Student: The target is a plasmid stabilization protein from an unclassified Clostridium.

Target sequence: MAKNKYTIKYTETFVNQFNNILKYFIYKLQNKIAAENLYEEVIKEIEKRSEYPESFEKYNSKKKRKNTYYRIYVKNYTIFYTIKDNAMEVRRILSSRRNFDKLI

Starting nanobody sequence: QVQLVESGGGLVQAGGSLRLSCGASGTDDSFVFMGWYRQASGKQRELVASIIEDDTFIYADSVKGRFTISRDNAKNTVYLQMNSLKPEDTAVYYCKALFMDDDYFEFYWGQGTQVTVSS

The two are predicted to dock like this:
Amino acid sequence: MAKNKYTIKYTETFVNQFNNILKYFIYKLQNKIAAENLYEEVIKEIEKRSEYPESFEKYNSKKKRKNTYYRIYVKNYTIFYTIKDNAMEVRRILSSRRNFDKLI
Amino acid sequence: QVQLVESGGGLVQAGGSLRLSCGASGTDDSFVFMGWYRQASGKQRELVASIIEDDTFIYADSVKGRFTISRDNAKNTVYLQMNSLKPEDTAVYYCKALFMDDDYFEFYWGQGTQVTVSS
């Protein structure tokens, strides 16, 4: 199976969300080790996914969207990305257990 | 075009010190998620030190207490102070940082600087 390596691009929204999660672990929970582990695992899994970004389950959104969203699960977080041309665009990181994700 | 350039590597005797620098060019001055990695011959690249926040740093267990990462935002430069060097610290040291490029952030790597620690 041929492998493709996509350029990885991060939106400002993702960067802000990820920083806020890391700050929460560092300052609110006072758990630098968890922040370190989360940082390394998130970046590693995104870079790993960039080799086969289209081979994974699409996120089925009830909203009309211009682009297909894909998901990466890391610990208790879900990372959302889209693909355009040869770029993997990493757009959001959200808690997988947040009521936002399911407001159900 | 964003470029990261490492400097400060060289040959040093065990117990000595070196200070590595990583400067950015071709960009505005917004560093995000920066760190130092190293790769010894025949081994995988490994994290050495990283800055999460201005006051929060990650260090590999093998360098804790000996290495210190820091940044100078005015010069858009990241440093690695390496003290009490050991032969097992011999490696090519790379700087990695996240920068805004156009409308997105992307990771960039430096070309590397060799550190050799003799017995």

Tutor: All structures here, and all verdicts on whether binding rises, falls or holds, are computed rather than measured.

Student: Numbering sequentially along each chain, what does Phe33→Glu + Thr56→Lys do to the binder?

Tutor: The predicted effect is strongly negative. Phe33, in CDR1, lies against the target's Phe18, Asn19, Leu22 and Tyr39, while Thr56, in CDR2, meets its Ile26 and Lys32. The new design has no reliable binding pose. A carboxylate in a largely hydrophobic patch could be costly, as could one lysine beside another, but their effects cannot be separated.

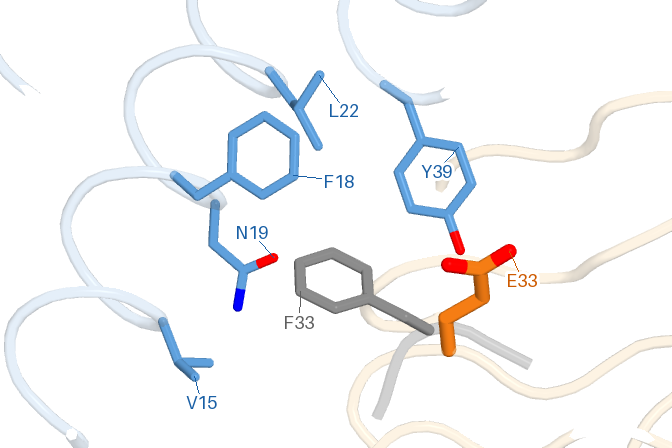
Phe33→Glu laid onto the baseline pose, with the old side chain gray, the new one orange, and target Phe18, Asn19, Leu22 and Tyr39 blue. Dashes in these pictures mark polar contacts in a single prediction; the text follows the consensus of the predictions, so the two can differ.

Student: What about Ile58→Leu + Glu106→Asp?

Tutor: This pair is predicted to be very harmful. Ile58 in CDR2 touches target Glu36, and Glu106 in CDR3 touches target Lys9. Although both replacements are conservative, no convincing complex emerges. Different branching or a shorter reach might be responsible.

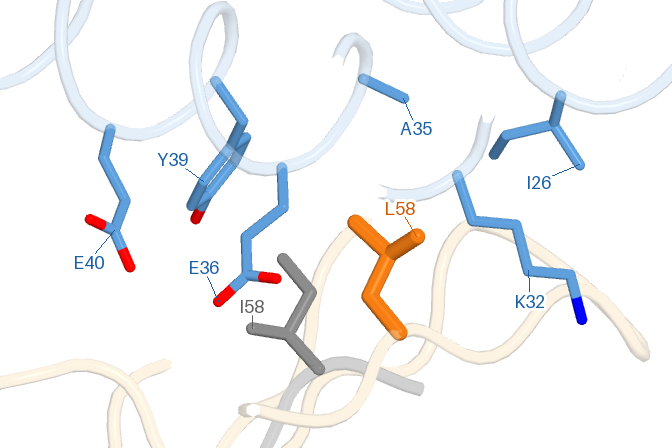
Ile58→Leu near target Glu36, Tyr39 and Glu40.

Student: How does Phe33→Tyr + Tyr104→Phe fare?

Tutor: The predicted effect is positive, and this design becomes the baseline. Tyr33 keeps the old ring's contacts and adds a hydrogen bond to target Asn19. In CDR3, Phe104 stays against target Lys9, Thr11 and Glu89 but gives up the hydrogen bond to Glu89. The binder's Glu53 also gains contact with target Asn19 and a salt bridge to target Lys23. The new hydroxyl at 33 is a plausible contributor, though either replacement could account for the gain.

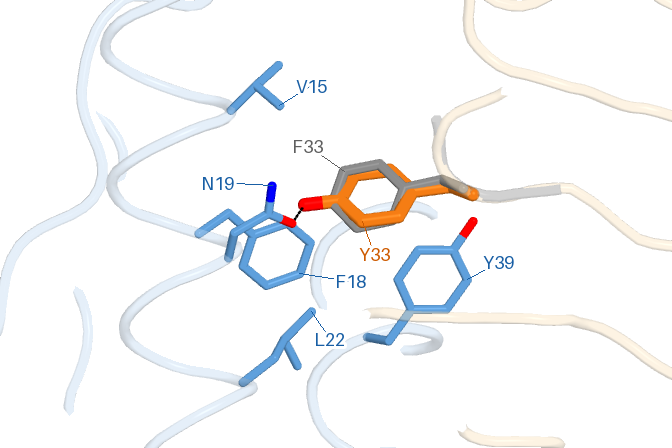
Phe33→Tyr among target Phe18, Asn19, Leu22 and Tyr39.

Student: And Ile58→Asn?

Tutor: It is predicted to be very harmful. Isoleucine rests against Glu36 on a target helix, and with asparagine the binder cannot be placed with confidence. The nonpolar stem of a glutamate can support a hydrophobic neighbor, which may be why a polar amide is a poor substitute.

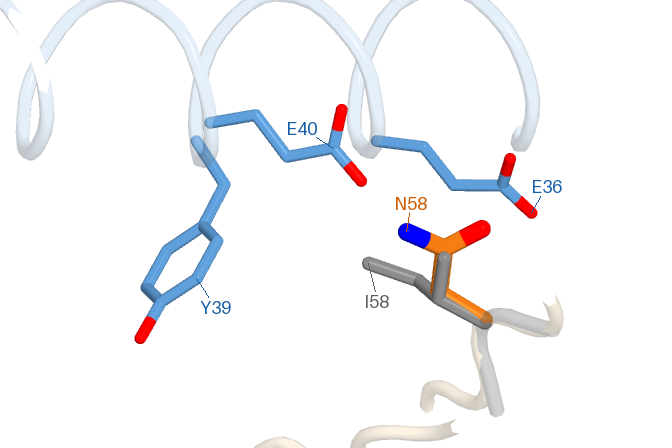
Ile58→Asn laid onto the baseline pose, beside target Glu36, Tyr39 and Glu40.

Student: What happens with Tyr33→Thr?

Tutor: The predicted effect is negative. Threonine still touches target Tyr39 but loses Phe18, Leu22 and Asn19, hydrogen bond included. Other contacts rearrange: the binder's Leu98 trades target Tyr10 for Val15, and its Asp55 gains a backbone hydrogen bond with target Tyr27. Threonine seems too short to cover the patch the ring spans.

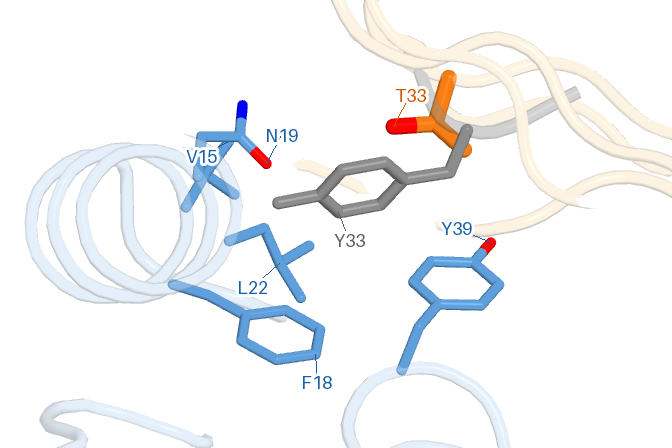
Tyr33→Thr with target Phe18, Asn19, Leu22 and Tyr39.

Student: How about Ile52→Tyr + Glu53→Met, in CDR2?

Tutor: Together they are predicted to be very harmful. In the baseline, Ile52 touches target Tyr39, while Glu53 meets target Asn19 and pairs with Lys23. The design yields no trustworthy pose. Tyrosine may crowd the interface, and methionine cannot form the salt bridge, but neither can be singled out.

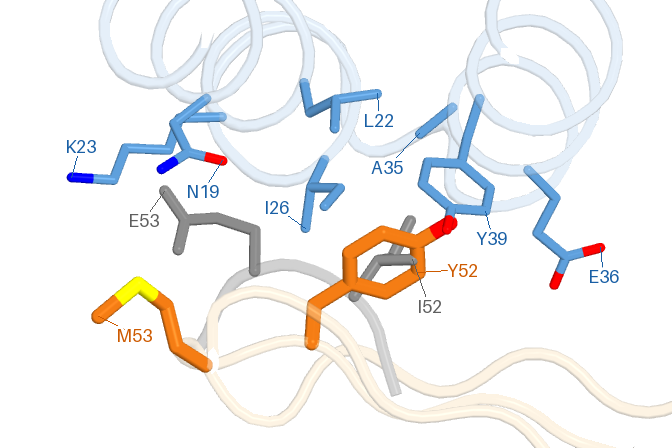
Ile52→Tyr + Glu53→Met laid onto the baseline pose, near target Asn19, Lys23 and Tyr39.

Student: What does Tyr33→Met do?

Tutor: Its predicted effect is strongly negative. Of the ring's target partners, methionine retains only Phe18. The binder's Ser50 gains a hydrogen bond to target Tyr39, while its Glu53 loses touch with target Asn19. Taken with threonine, this suggests that the site needs a broad aromatic face, and that hydrophobicity alone is insufficient.

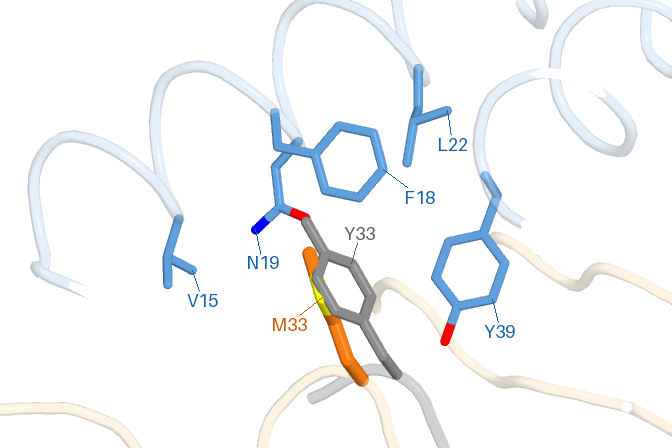
Tyr33→Met facing target Phe18, Asn19, Leu22 and Tyr39.

Student: And Ile58→Phe + Phe107→Trp?

Tutor: The pair is predicted to be harmless, with no clear gain, so it is not kept. Phe58 preserves the contact with target Glu36. In CDR3, Trp107 lies against target Tyr10 and Ile43 as phenylalanine does, and adds a hydrogen bond to Tyr10. These larger groups apparently fit, but an extra hydrogen bond need not improve a design.

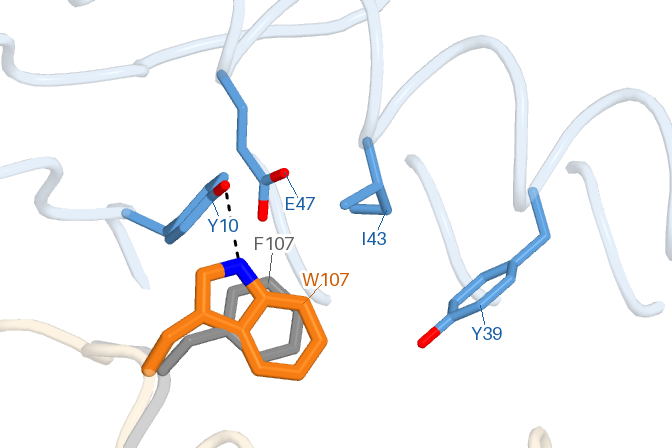
Phe107→Trp beside target Tyr10, Tyr39, Ile43 and Glu47.

Student: What comes of Phe105→Tyr?

Tutor: It is predicted to be helpful and joins the baseline. This CDR3 residue makes a backbone-to-backbone hydrogen bond with Tyr10 on a target strand. Tyrosine keeps that bond and the contacts with target Glu12 and Val15, though packing against Tyr10 drops away, as do the contacts of binder Leu47 with target Glu40 and binder Glu53 with target Asn19. A hydroxyl may suit the polar surroundings of Glu12, but the contacts do not explain the gain.

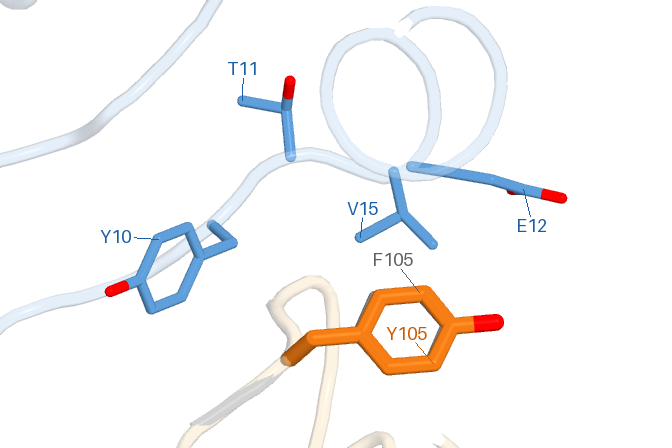
Phe105→Tyr alongside target Tyr10, Thr11, Glu12 and Val15.

Student: What about Tyr105→Asn?

Tutor: Here the predicted effect is strongly negative, and no dependable pose remains. Asparagine could in principle make the same backbone bond to target Tyr10, so the likelier problem is losing the ring that lies against target Glu12 and Val15.

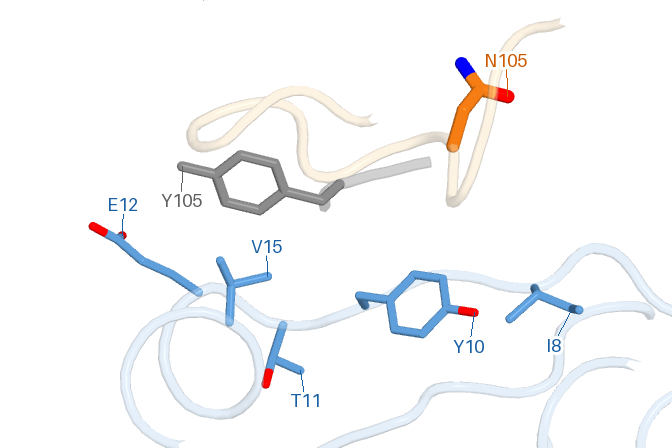
Tyr105→Asn laid onto the baseline pose, near target Tyr10, Glu12 and Val15.

Student: How does Leu98→Phe turn out?

Tutor: That replacement is predicted to be very harmful. Leu98, in CDR3, sits against target Tyr10, and with phenylalanine the binder's placement becomes uncertain. Both side chains are hydrophobic, so the larger, rigid ring probably fits the space poorly.

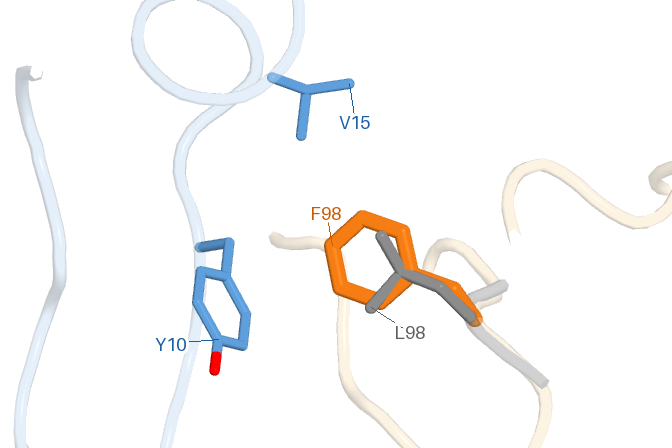
Leu98→Phe next to target Tyr10 and Val15.

Student: And Thr56→Trp + Phe104→Arg?

Tutor: The predicted effect is negative. Trp56 keeps target Ile26 but exchanges Lys32 for Leu22, which the binder's Tyr33 stops touching. Arg104 retains target Lys9 and Thr11 and forms a salt bridge with Glu89, yet loses Tyr10 and comes close to target Arg91. Repulsion may offset the salt bridge, or the bulky tryptophan may be the burden.

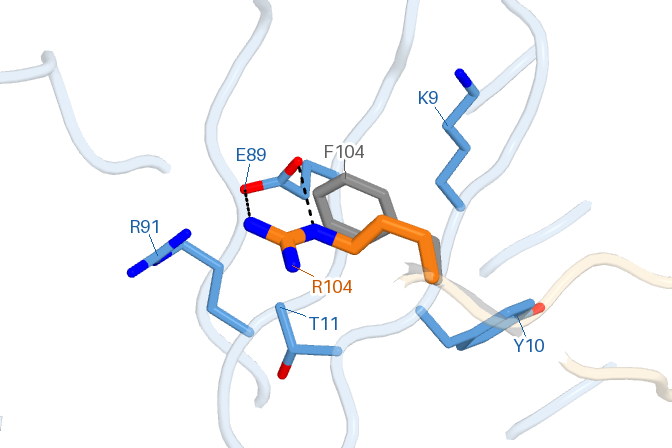
Phe104→Arg with target Lys9, Thr11, Glu89 and Arg91.

Student: What does Tyr105→Asp + Phe107→Leu give?

Tutor: A strongly negative predicted effect. The binder adopts a different pose, in which Asp105 has no stable target contact and the backbone bond to target Tyr10 is gone. Residue 107 leaves target Tyr10 and Ile43 for Lys28. Removing both rings may unseat CDR3, and aspartate could also be repelled by target Glu12.

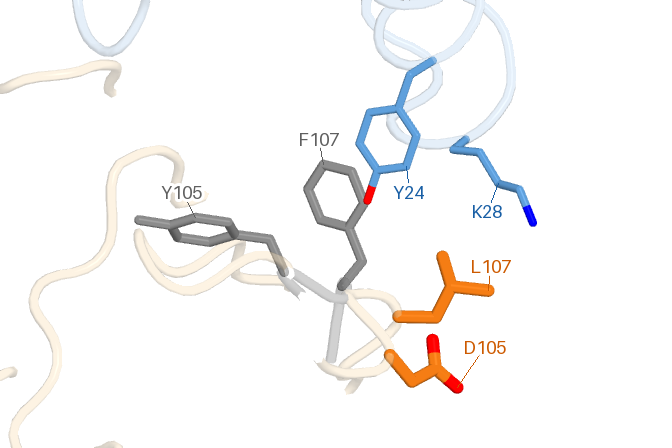
Tyr105→Asp + Phe107→Leu with the old binder laid onto the new pose, near target Tyr24 and Lys28.

Student: How about Tyr105→Ile?

Tutor: It is predicted to be very harmful, leaving no credible pose. Isoleucine is hydrophobic, but its short, branched shape presumably cannot reproduce the way the ring covers target Glu12 and Val15.

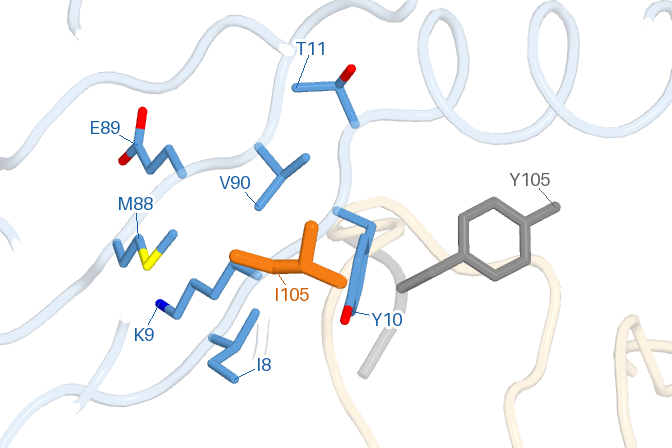
Tyr105→Ile laid onto the baseline pose, with target Lys9, Tyr10, Thr11 and Glu89.

Student: What happens with Glu53→Val?

Tutor: The predicted effect is strongly positive, and Val53 is carried forward. In the baseline it is compared with, Glu53 touches target Lys23 and Ile26 without its earlier salt bridge. Valine nestles against target Asn19, Leu22 and Lys23, and the neighboring binder residue Asp54 now touches and hydrogen-bonds to target Tyr27. A compact nonpolar group seems to suit this helix face better than an unpaired charge, and may help the loop settle.

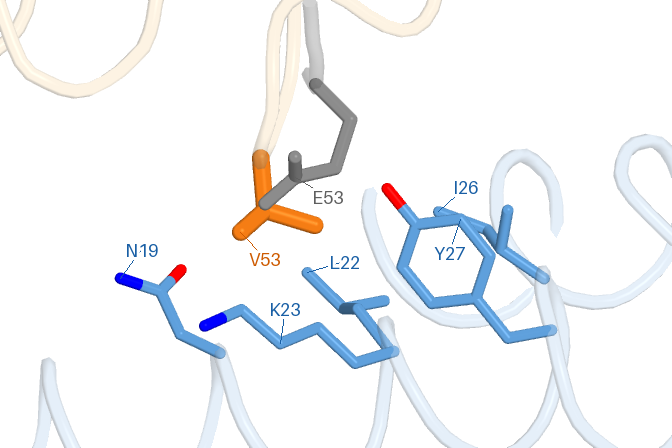
Glu53→Val among target Asn19, Leu22, Lys23, Ile26 and Tyr27.

Student: And Asp54→Tyr + Thr56→Trp?

Tutor: This combination is predicted to be harmful. Tyr54 loses the hydrogen bond to target Tyr27 and finds no lasting partner. Trp56 keeps target Ile26 and Lys32 and adds Ala35 and Glu36, while binder Tyr33 loses target Leu22. The missing hydrogen bond may outweigh the wider contact. Both designs containing Trp56 fall behind, but each carries another replacement too.

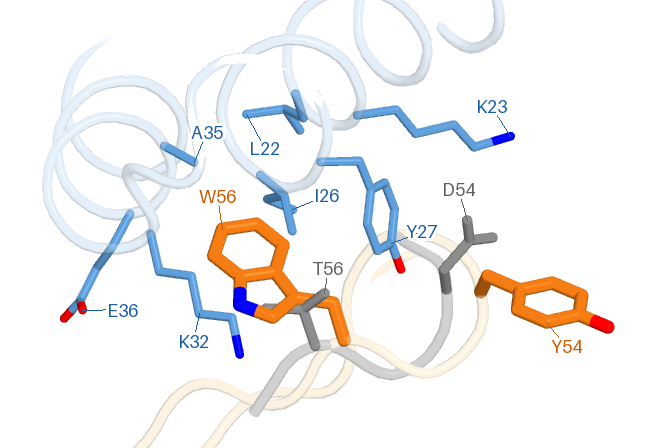
Asp54→Tyr + Thr56→Trp near target Ile26, Tyr27, Lys32 and Glu36.

Student: What does Tyr105→Ile do with Val53 in the baseline?

Tutor: Its predicted effect is again strongly negative. This time there is a pose to inspect: Ile105 keeps the backbone bond and touches target Tyr10 and Glu12, but misses Val15. The binder's Met100 picks up target Glu12 and Val15, while its Phe104 loses target Tyr10, Thr11 and Glu89. The ring at 105 may therefore help position its neighbor as well.

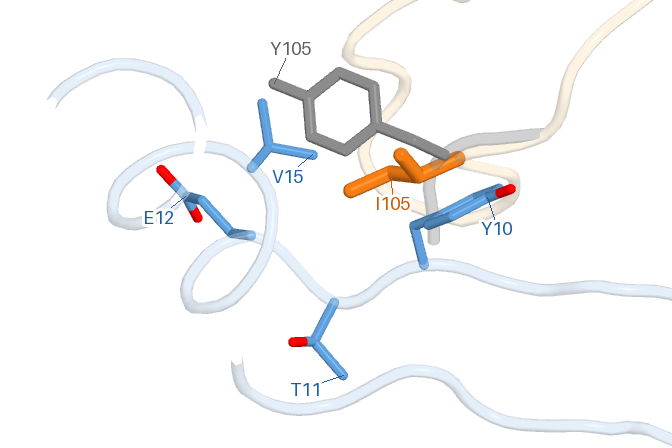
Tyr105→Ile beside target Tyr10, Thr11, Glu12 and Val15.

Student: How does Phe57→Arg fare?

Tutor: It is predicted to be harmless, and the baseline stays. Phe57, in CDR2, has no consistent contact with the target. Arg57 gains a backbone hydrogen bond with target Lys32, while binder Tyr33 loses target Leu22. The side chain at 57 appears to matter little.

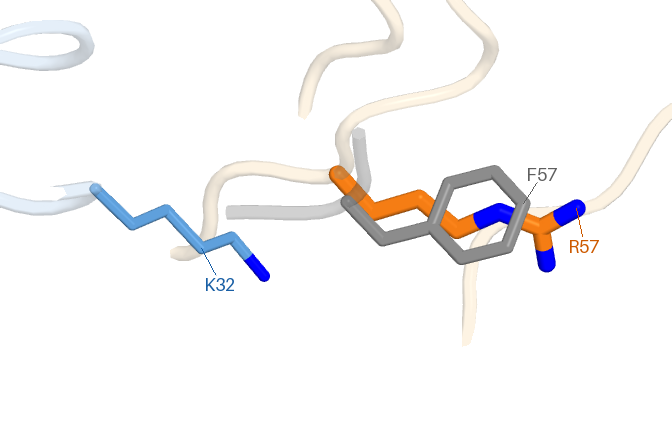
Phe57→Arg near target Lys32.

Student: And Met34→Ser + Phe57→Arg?

Tutor: The predicted effect is about neutral, and neither replacement is kept. Position 34, in CDR1, makes no regular target contact with either side chain, and Arg57 only grazes target Lys32 and Glu36. Binder Tyr33 again loses target Leu22, suggesting that this single contact is dispensable.

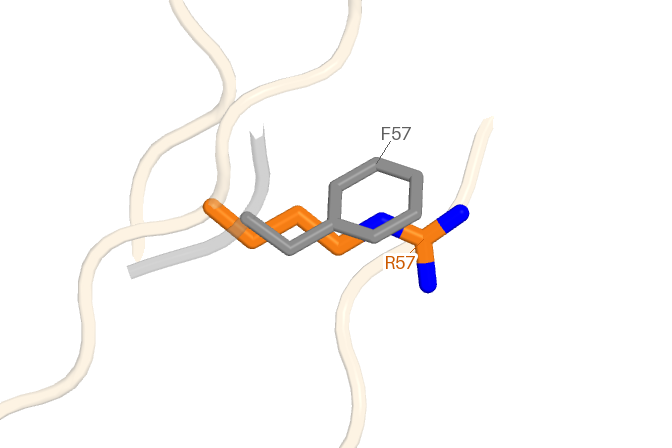
Phe57→Arg, with no target residue close enough to be drawn.

Student: Which design is best overall?

Tutor: The one carrying Phe33→Tyr + Glu53→Val + Tyr104→Phe + Phe105→Tyr. Its predicted binding is far better than that of the start, and its interface is modelled with confidence.

Its sequence: QVQLVESGGGLVQAGGSLRLSCGASGTDDSFVYMGWYRQASGKQRELVASIIVDDTFIYADSVKGRFTISRDNAKNTVYLQMNSLKPEDTAVYYCKALFMDDDFYEFYWGQGTQVTVSS

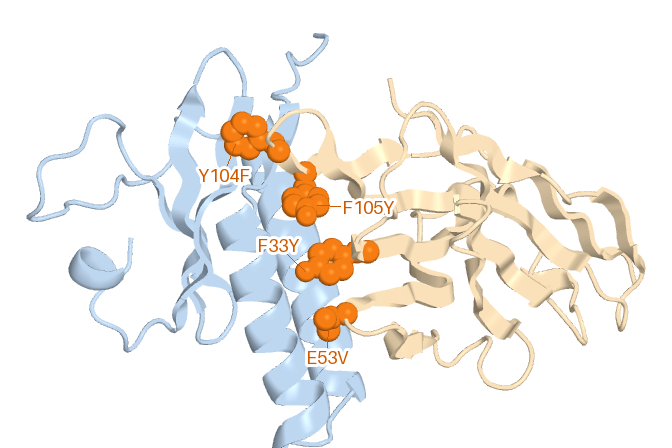
The whole final complex, with the target pale blue, the binder pale orange, and side chains that differ from the start as orange spheres.

Student: So what does this target want from a binder?

Tutor: Against the target's helices, the predictions favor an aromatic ring at binder position 33, where tyrosine covers target Phe18, Leu22 and Tyr39 and hydrogen-bonds to Asn19. They favor compact, nonpolar valine at 53 and a hydrophobic residue at 58. Polar links surround these contacts in the best design: binder Asp54 to target Tyr27, binder Tyr37 to target Glu40, and binder Lys96 to target Glu47, though none is tested alone.

Along the target strand around Tyr10, they favor a CDR3 with leucine at 98 and aromatic rings at 104, 105 and 107. The evidence is clearest at 105, where tyrosine does best and the backbone hydrogen bond alone appears insufficient. Binder positions 34 and 57 look tolerant.

The predictions argue against removing the rings at 33 or 105, putting polar asparagine at 58, or enlarging 98 to phenylalanine. Less certainly, since these come in pairs, they also discourage tryptophan at 56, giving up Asp54, and placing a positive charge at 104 beside target Arg91.